The target is 4 protein, or possibly one domain of it: MYVKKAVNQLILKYNTTCPFLLAKQLHIEIEFVNLGRKMLGFYTKNRRVPIITINESVDYMQQTFICAHELGHHELHPNINTPFLTKNTFYSIDKYEIEAHTFAIELLFANKKIITASDLEVYGIPKQIALLRKYG

The starting minibinder is: MSNDDDDPPEEREERRARRRLTAQIVQNVLGGLDAEEIIREARKEFGPLDPEDIALIRYVKRNFERAGFDREAYRAAKAAARQ

Predicted structure:
Amino acid sequence: MYVKKAVNQLILKYNTTCPFLLAKQLHIEIEFVNLGRKMLGFYTKNRRVPIITINESVDYMQQTFICAHELGHHELHPNINTPFLTKNTFYSIDKYEIEAHTFAIELLFANKKIITASDLEVYGIPKQIALLRKYG
Amino acid sequence: MSNDDDDPPEEREERRARRRLTAQIVQNVLGGLDAEEIIREARKEFGPLDPEDIALIRYVKRNFERAGFDREAYRAAKAAARQ
Repeated sequence: MYVKKAVNQLILKYNTTCPFLLAKQLHIEIEFVNLGRKMLGFYTKNRRVPIITINESVDYMQQTFICAHELGHHELHPNINTPFLTKNTFYSIDKYEIEAHTFAIELLFANKKIITASDLEVYGIPKQIALLRKYG
Repeated sequence: MSNDDDDPPEEREERRARRRLTAQIVQNVLGGLDAEEIIREARKEFGPLDPEDIALIRYVKRNFERAGFDREAYRAAKAAARQ
């Protein structure tokens, strides 16, 4: 509810569901860096400069999900040092990670009523995360 | 029209510096440097570091350590990509 409301307000204000364009509109710096094999991305705010750091070695669709997830931290958890997104963190039950996952799902699938297994595979999203929105 | 072109040049330069600092920290963590070495390298490029910068360095280092980073595997993959 609260997460979906925040996503809908962003979409209404900026007329896009693209997390990269939203980050630009919000003055969030995006940095593509090789993060190695296991690390996918993270959000930091250093000297009041918000930065989303994304692993340059994963494909664009997964980078899009990573950006949406970290944008969720910017919007929902701006003053919290949240954990880095790794392949293992997809299974986290931490409240803040669940909210950021929910944010990404609501944003990327804002125009879809039903999320399919194929949709998840395109973005590299584990099925466990999609349960946050219930899919058919 | 770019909104970034409307910012004072100093603010744009600061945003670039923060991105470069973040990237340098990551590269030095992946290269196997300890926190004190990373702090020393950051001072060389970015000048004096405040406590937030030091905290950022330690935070990034801790997260890579928790993820089980393998420095040798990283270096091998990086060398292969340069072919």

All the structures and binding effects that follow are computed, and none has been measured.

With F64D applied, predicted binding to the target is greatly reduced. Binder Phe64, on helix 3, lies against a hydrophobic patch formed by target Leu35, Met39 and Phe84. With aspartate there, the binder cannot be placed reliably, presumably because a small, charged group covers little of that surface and is costly to strip of water. The starting design remains the incumbent.

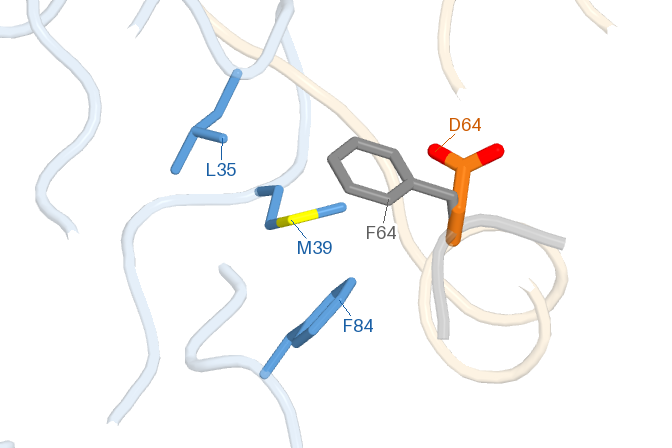
F64D is shown with the old side chain in gray, the new one in orange, and target Leu35, Met39 and Phe84 in blue. Each close-up shows one of several predicted models, with close polar atoms joined by dashes; the text follows the consensus of the predictions, so the two can differ.

If we introduce R19D+D50P, we can expect much looser binding. In the incumbent, Arg19 on helix 1 forms salt bridges with target Glu29 and Glu31, while the binder's loop residue Asp50 pairs with target Arg47. The variant has no dependable pose. Aspartate would face like charges, and proline would remove a salt bridge and constrain the loop, but this design cannot separate the two effects.

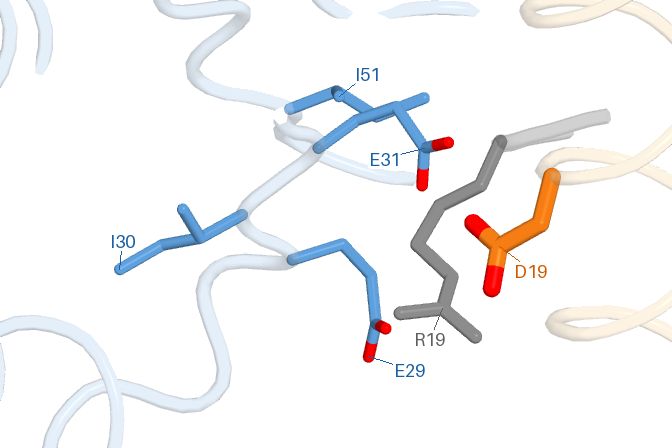
R19D is shown near target Glu29, Ile30, Glu31 and Ile51, with the variant laid onto the earlier design's pose.

For G68Q, predicted affinity is compromised. Binder Gly68 sits in a loop and only grazes target Lys38, yet glutamine leaves the docking uncertain. So slight a contact explains little; perhaps the loop needs backbone angles that glycine adopts most easily.

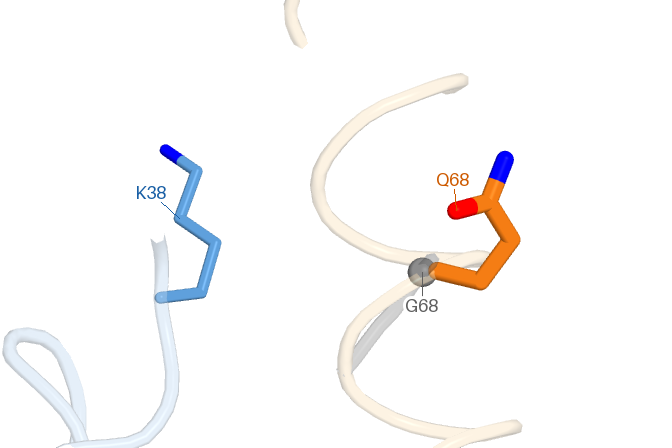
G68Q is shown beside target Lys38.

The binder with Y59E is predicted to be a far weaker hit than the incumbent. Its original Tyr59, on helix 3, rests against target Thr44, Asn81 and Phe84 and hydrogen bonds to the backbone of target Thr82. No convincing complex emerges with glutamate, which probably cannot replace either the broad ring or the hydroxyl donor.

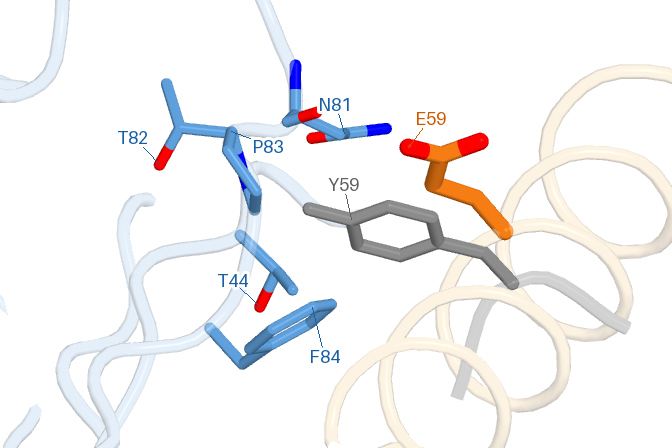
Y59E is shown among target Thr44, Asn81, Thr82, Pro83 and Phe84.

When Y59T is introduced into the incumbent, modelled binding is severely weakened. Threonine keeps a hydroxyl and adds no charge, but the pose is again unreliable. It is likely too short to reach the backbone of target Thr82 or to cover target Phe84, which suggests that size and shape matter here quite apart from charge.

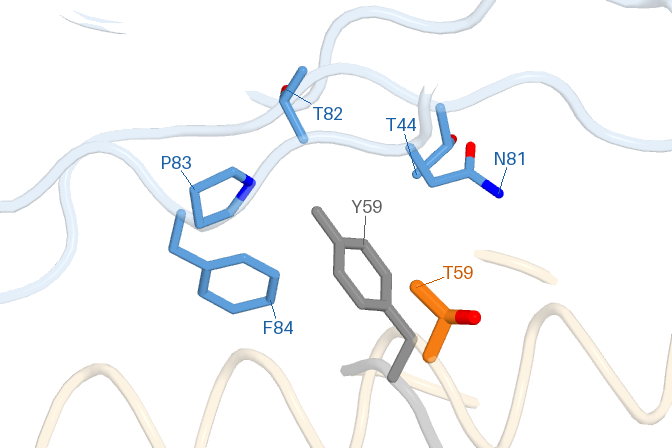
Y59T is shown among target Thr44, Asn81, Thr82, Pro83 and Phe84.

The R18Q variant is expected to bind far more tightly than the incumbent. Binder Arg18, on helix 1, hydrogen bonds to target Asn46 and leans on target Arg47 and Val49, which puts two positive charges close together. Glutamine keeps these contacts and also packs against Asn46, while binder Glu52 settles against target Asn46 and Arg47. The likely benefit is relief from repulsion with the hydrogen bond intact. R18Q is carried forward.

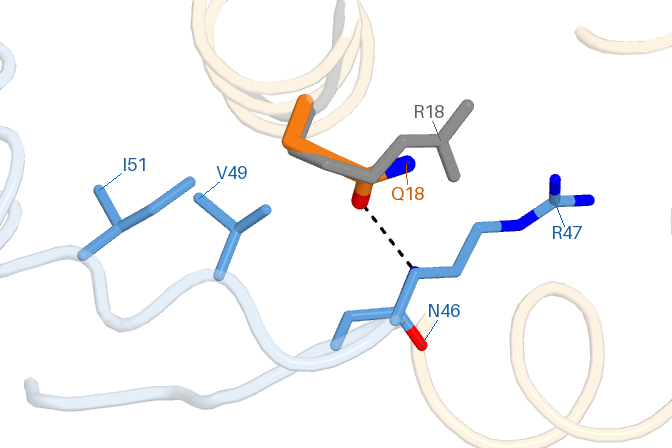
R18Q is shown with target Asn46, Arg47, Val49 and Ile51.

With A73L+A77I applied, computed binding is sharply reduced relative to the new incumbent. Both mutations are on binder helix 4. Leu73 packs against target Arg37, which the alanine only brushed, and binder position 77 makes no lasting target contact before or after. The contacts do not explain the loss, and neither mutation can be blamed alone.

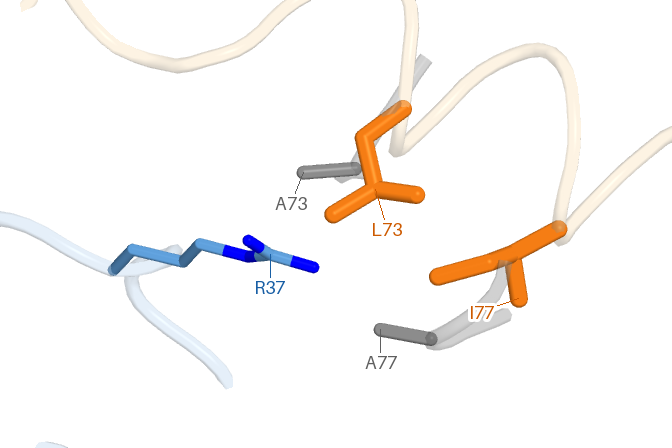
A73L+A77I is shown with target Arg37, the old binder laid onto the new pose.

If we introduce F64A, the prediction is looser binding. Where the binder's phenylalanine spans target Leu35, Met39 and Phe84, alanine reaches only Met39. The rest of the interface shifts too: binder Ala23, Leu30 and Tyr59 gain packing on target Glu31, Met39 and Phe42, respectively, while binder Thr22, Val26 and Glu52 lose theirs on target Phe42, Leu35 and Asn46. Since a neutral replacement also suffers, the large hydrophobic ring itself seems to matter.

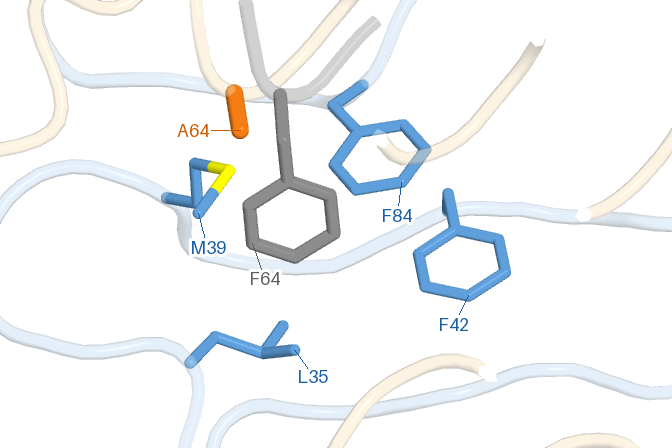
F64A is shown against target Leu35, Met39, Phe42 and Phe84.

Affinity with D70H is predicted to be lower. In the incumbent, loop residue Asp70 forms a salt bridge with target Arg37. Histidine makes no persistent target contact, and the backbone hydrogen bond from binder Gly68 to target Lys38 disappears as well. The carboxylate plausibly holds this loop against a basic stretch of the target, a job for which a mostly neutral ring is poorly suited.

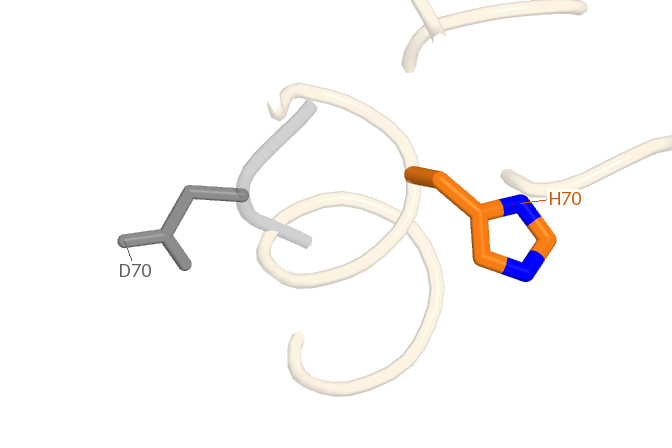
D70H is shown with the old binder laid onto the new pose and no target residue near enough to draw.

The binder with S2N+V60Y comes out of the prediction as a much weaker hit than the incumbent. Binder Ser2, in the N-terminal loop, has no regular partner on the target, whereas Val60 on helix 3 sits against target Phe84. The double mutant cannot be docked with any certainty. Crowding by a bulky tyrosine within the interface is the more natural suspect, although the two mutations are not tested apart.

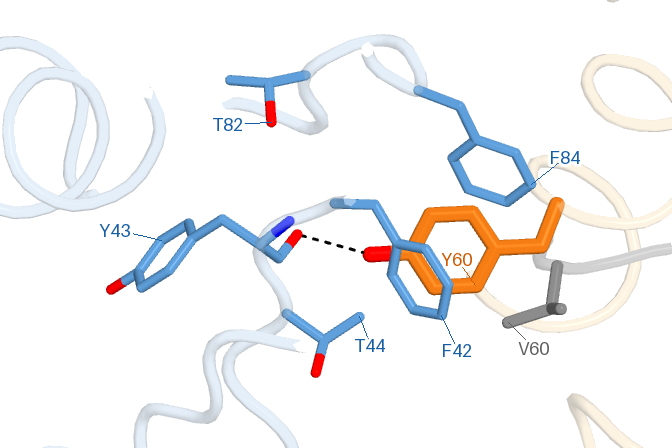
V60Y is shown among target Phe42, Tyr43, Thr44, Thr82 and Phe84.

When N63Q is introduced into the incumbent, predicted binding is left essentially unchanged. On binder helix 3, both asparagine and glutamine lie against target Phe84 and hydrogen bond to its backbone, so the site appears to accept either length of amide. Binder Glu52 and Tyr59 lose their packing on target Arg47 and Thr44, respectively, with no evident net cost. The incumbent keeps Asn63.

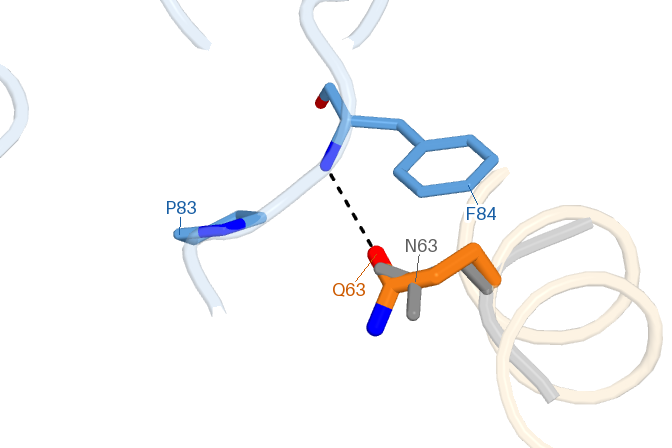
N63Q is shown beside target Pro83 and Phe84.

The V60Y+N63E variant is expected to bind far less tightly than the incumbent. Binder Val60 and Asn63 both touch target Phe84, and the asparagine also hydrogen bonds to its backbone. With both replaced, there is no trustworthy pose to inspect. Tyrosine may be too large, and glutamate exchanges an amide donor for a charge beside an aromatic ring. Both designs containing V60Y fare badly, which adds to the suspicion without isolating that mutation.

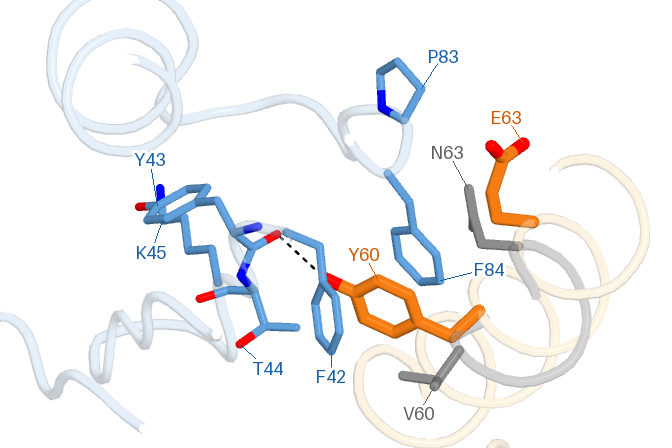
V60Y+N63E is shown with target Phe42, Tyr43, Thr44, Lys45, Pro83 and Phe84.

With D50L applied, modelled binding to the target is enhanced. This binder loop residue gives up its salt bridge to target Arg47 and packs against that residue instead, while binder Gln18 and Glu52 lose their packing on target Asn46. An exposed salt bridge is often worth little because water competes for both partners, so leucine may gain more by covering the arginine's long aliphatic stem. This also suggests that the lost salt bridge alone does not account for the earlier R19D+D50P result. D50L joins R18Q in the incumbent.

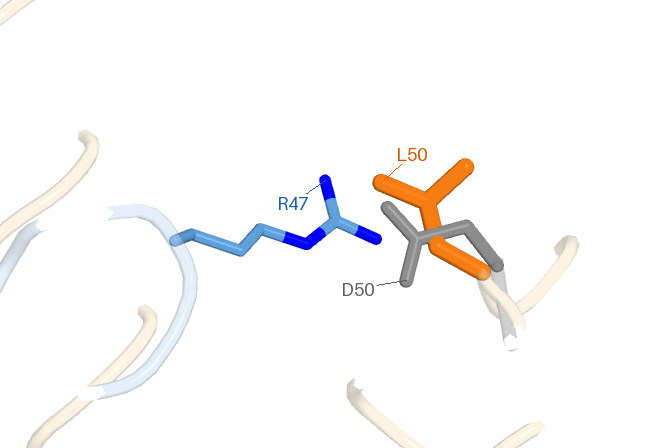
D50L is shown beside target Arg47.

If we introduce Q18K, the computed result is much looser binding. Binder Gln18 hydrogen bonds to target Asn46 and rests on target Arg47 and Val49; with lysine, the binder finds no well-defined placement. The mutation would restore a positive charge beside target Arg47. Arginine and lysine both do far worse than glutamine at this position, which supports repulsion as the explanation. Gln18 stays.

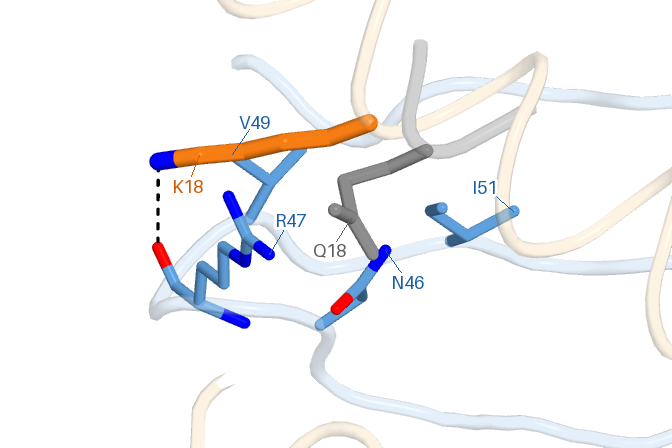
Q18K is shown with target Asn46, Arg47, Val49 and Ile51.

For D7F+V60I, predicted affinity is improved. In the binder's N-terminal loop, Asp7 has no stable target contact, whereas Phe7 lies against target His27, and binder Arg15 gains a hydrogen bond to the backbone of that histidine. On helix 3, Ile60 keeps the valine's contact with target Phe84 and also reaches target Phe42, so one extra carbon may fill a small gap between the rings. Either mutation, or both, could supply the gain, and the pair is carried forward together.

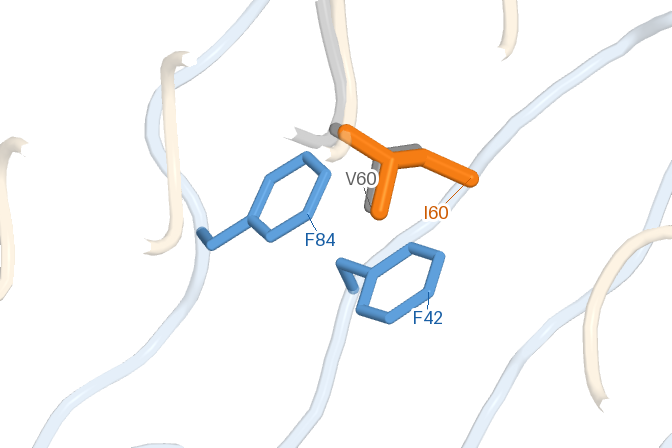
V60I is shown against target Phe42 and Phe84.

The binder with Y59D is modelled as a weaker hit than this incumbent. Aspartate makes a hydrogen bond to target Asn81, but gives up the tyrosine's packing on target Thr44, Asn81 and Phe84 and its bond to the Thr82 backbone. Next door, binder Ile60 loses touch with target Phe84. As with glutamate and threonine, a smaller polar side chain seems unable to stand in for the ring, and Tyr59 is retained.

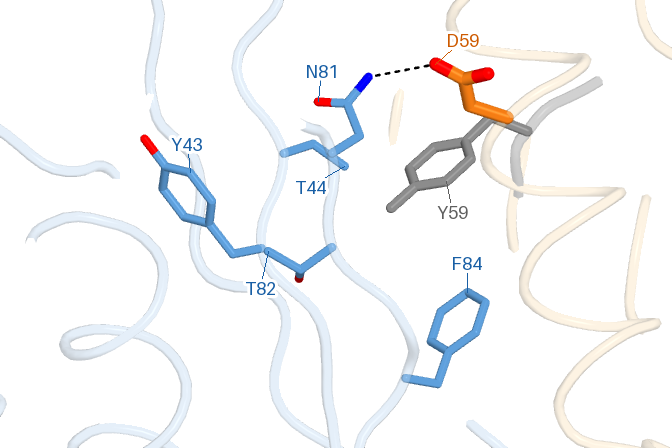
Y59D is shown among target Tyr43, Thr44, Asn81, Thr82 and Phe84.

When E14N is introduced, predicted binding stays about the same. Binder Glu14, on helix 1, only skims target Arg47 and Val49, while asparagine forms a hydrogen bond to the backbone of that arginine. At the rim of an interface, such a bond may do little more than replace one to water. The incumbent keeps Glu14.

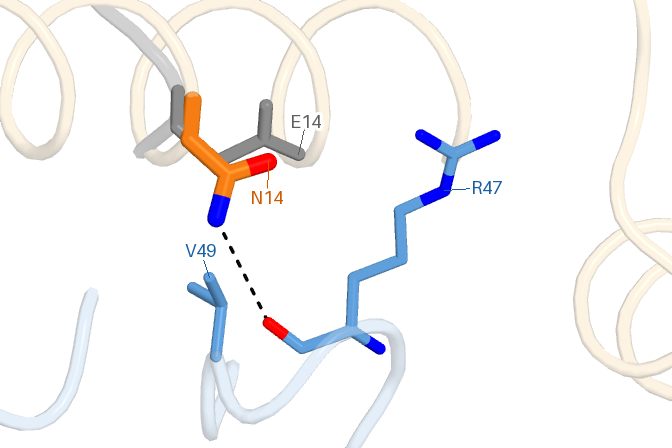
E14N is shown near target Arg47 and Val49.

The V26A variant is expected to bind about as well as the incumbent. Binder Val26, on helix 1, nestles against target Val33, Leu35 and Phe42, and alanine retains only a glancing contact with Leu35. Binder Gln27 picks up packing on target Val33, which may offset some of the loss, though the contacts do not fully explain the tolerance. The mutation is not carried forward.

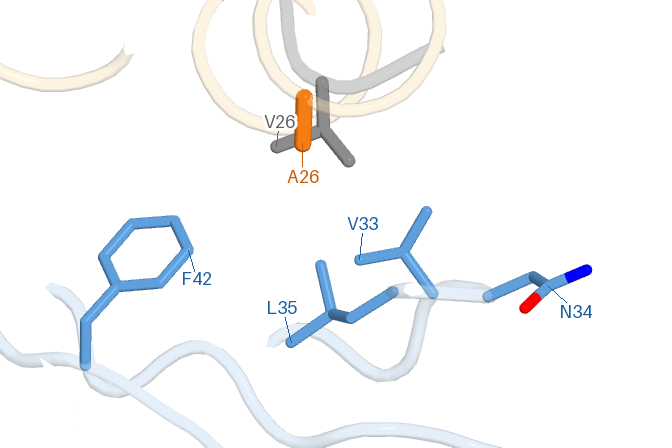
V26A is shown with target Val33, Asn34, Leu35 and Phe42.

The best design overall carries D7F+R18Q+D50L+V60I. It is predicted to bind far better than the start, and its interface is modelled with confidence.

Its sequence is: MSNDDDFPPEEREERRAQRRLTAQIVQNVLGGLDAEEIIREARKEFGPLLPEDIALIRYIKRNFERAGFDREAYRAAKAAARQ

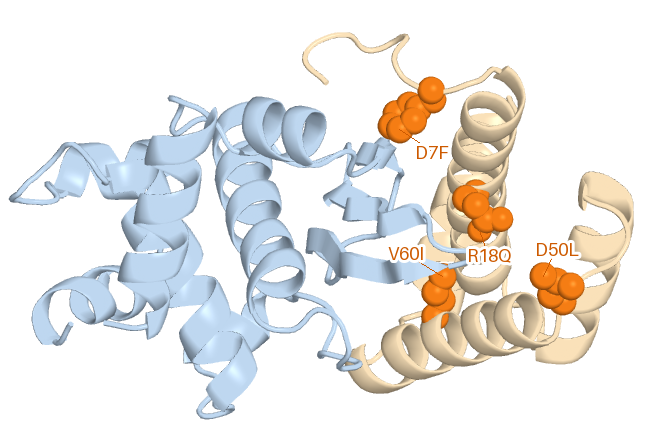
The whole final complex is shown with the target in pale blue, the binder in pale orange, and the side chains that differ from the start as orange spheres.

Against this target, the predictions favor a binder whose helix 3 covers the hydrophobic surface formed by target Leu35, Met39, Phe42 and Phe84. That means a large nonpolar ring at binder position 64 and a tyrosine at 59, which both packs and reaches the target backbone. Position 60 suits a branched aliphatic residue, with isoleucine favored in combination with Phe7 on target His27, and position 63 accepts either amide. Binder position 26 is more forgiving and takes alanine as readily as valine.

Around target Arg47, the favored arrangement is a neutral hydrogen-bonding side chain at binder position 18 and leucine at 50, while binder Asp53, which is never varied, supplies a salt bridge. The binder loop beside target Arg37 and Lys38 does best with glycine at 68 and a carboxylate at 70. Binder Arg15 and Arg19 complement the acidic patch at target Glu29 and Glu31, though neither is tested alone.

The predictions argue against a positive charge at binder position 18 and against small or acidic replacements at 59 and 64. On the weaker evidence of paired mutations, they also discourage tyrosine at 60, acids at 19 and 63, proline at 50, and bulkier hydrophobic residues at 73 and 77.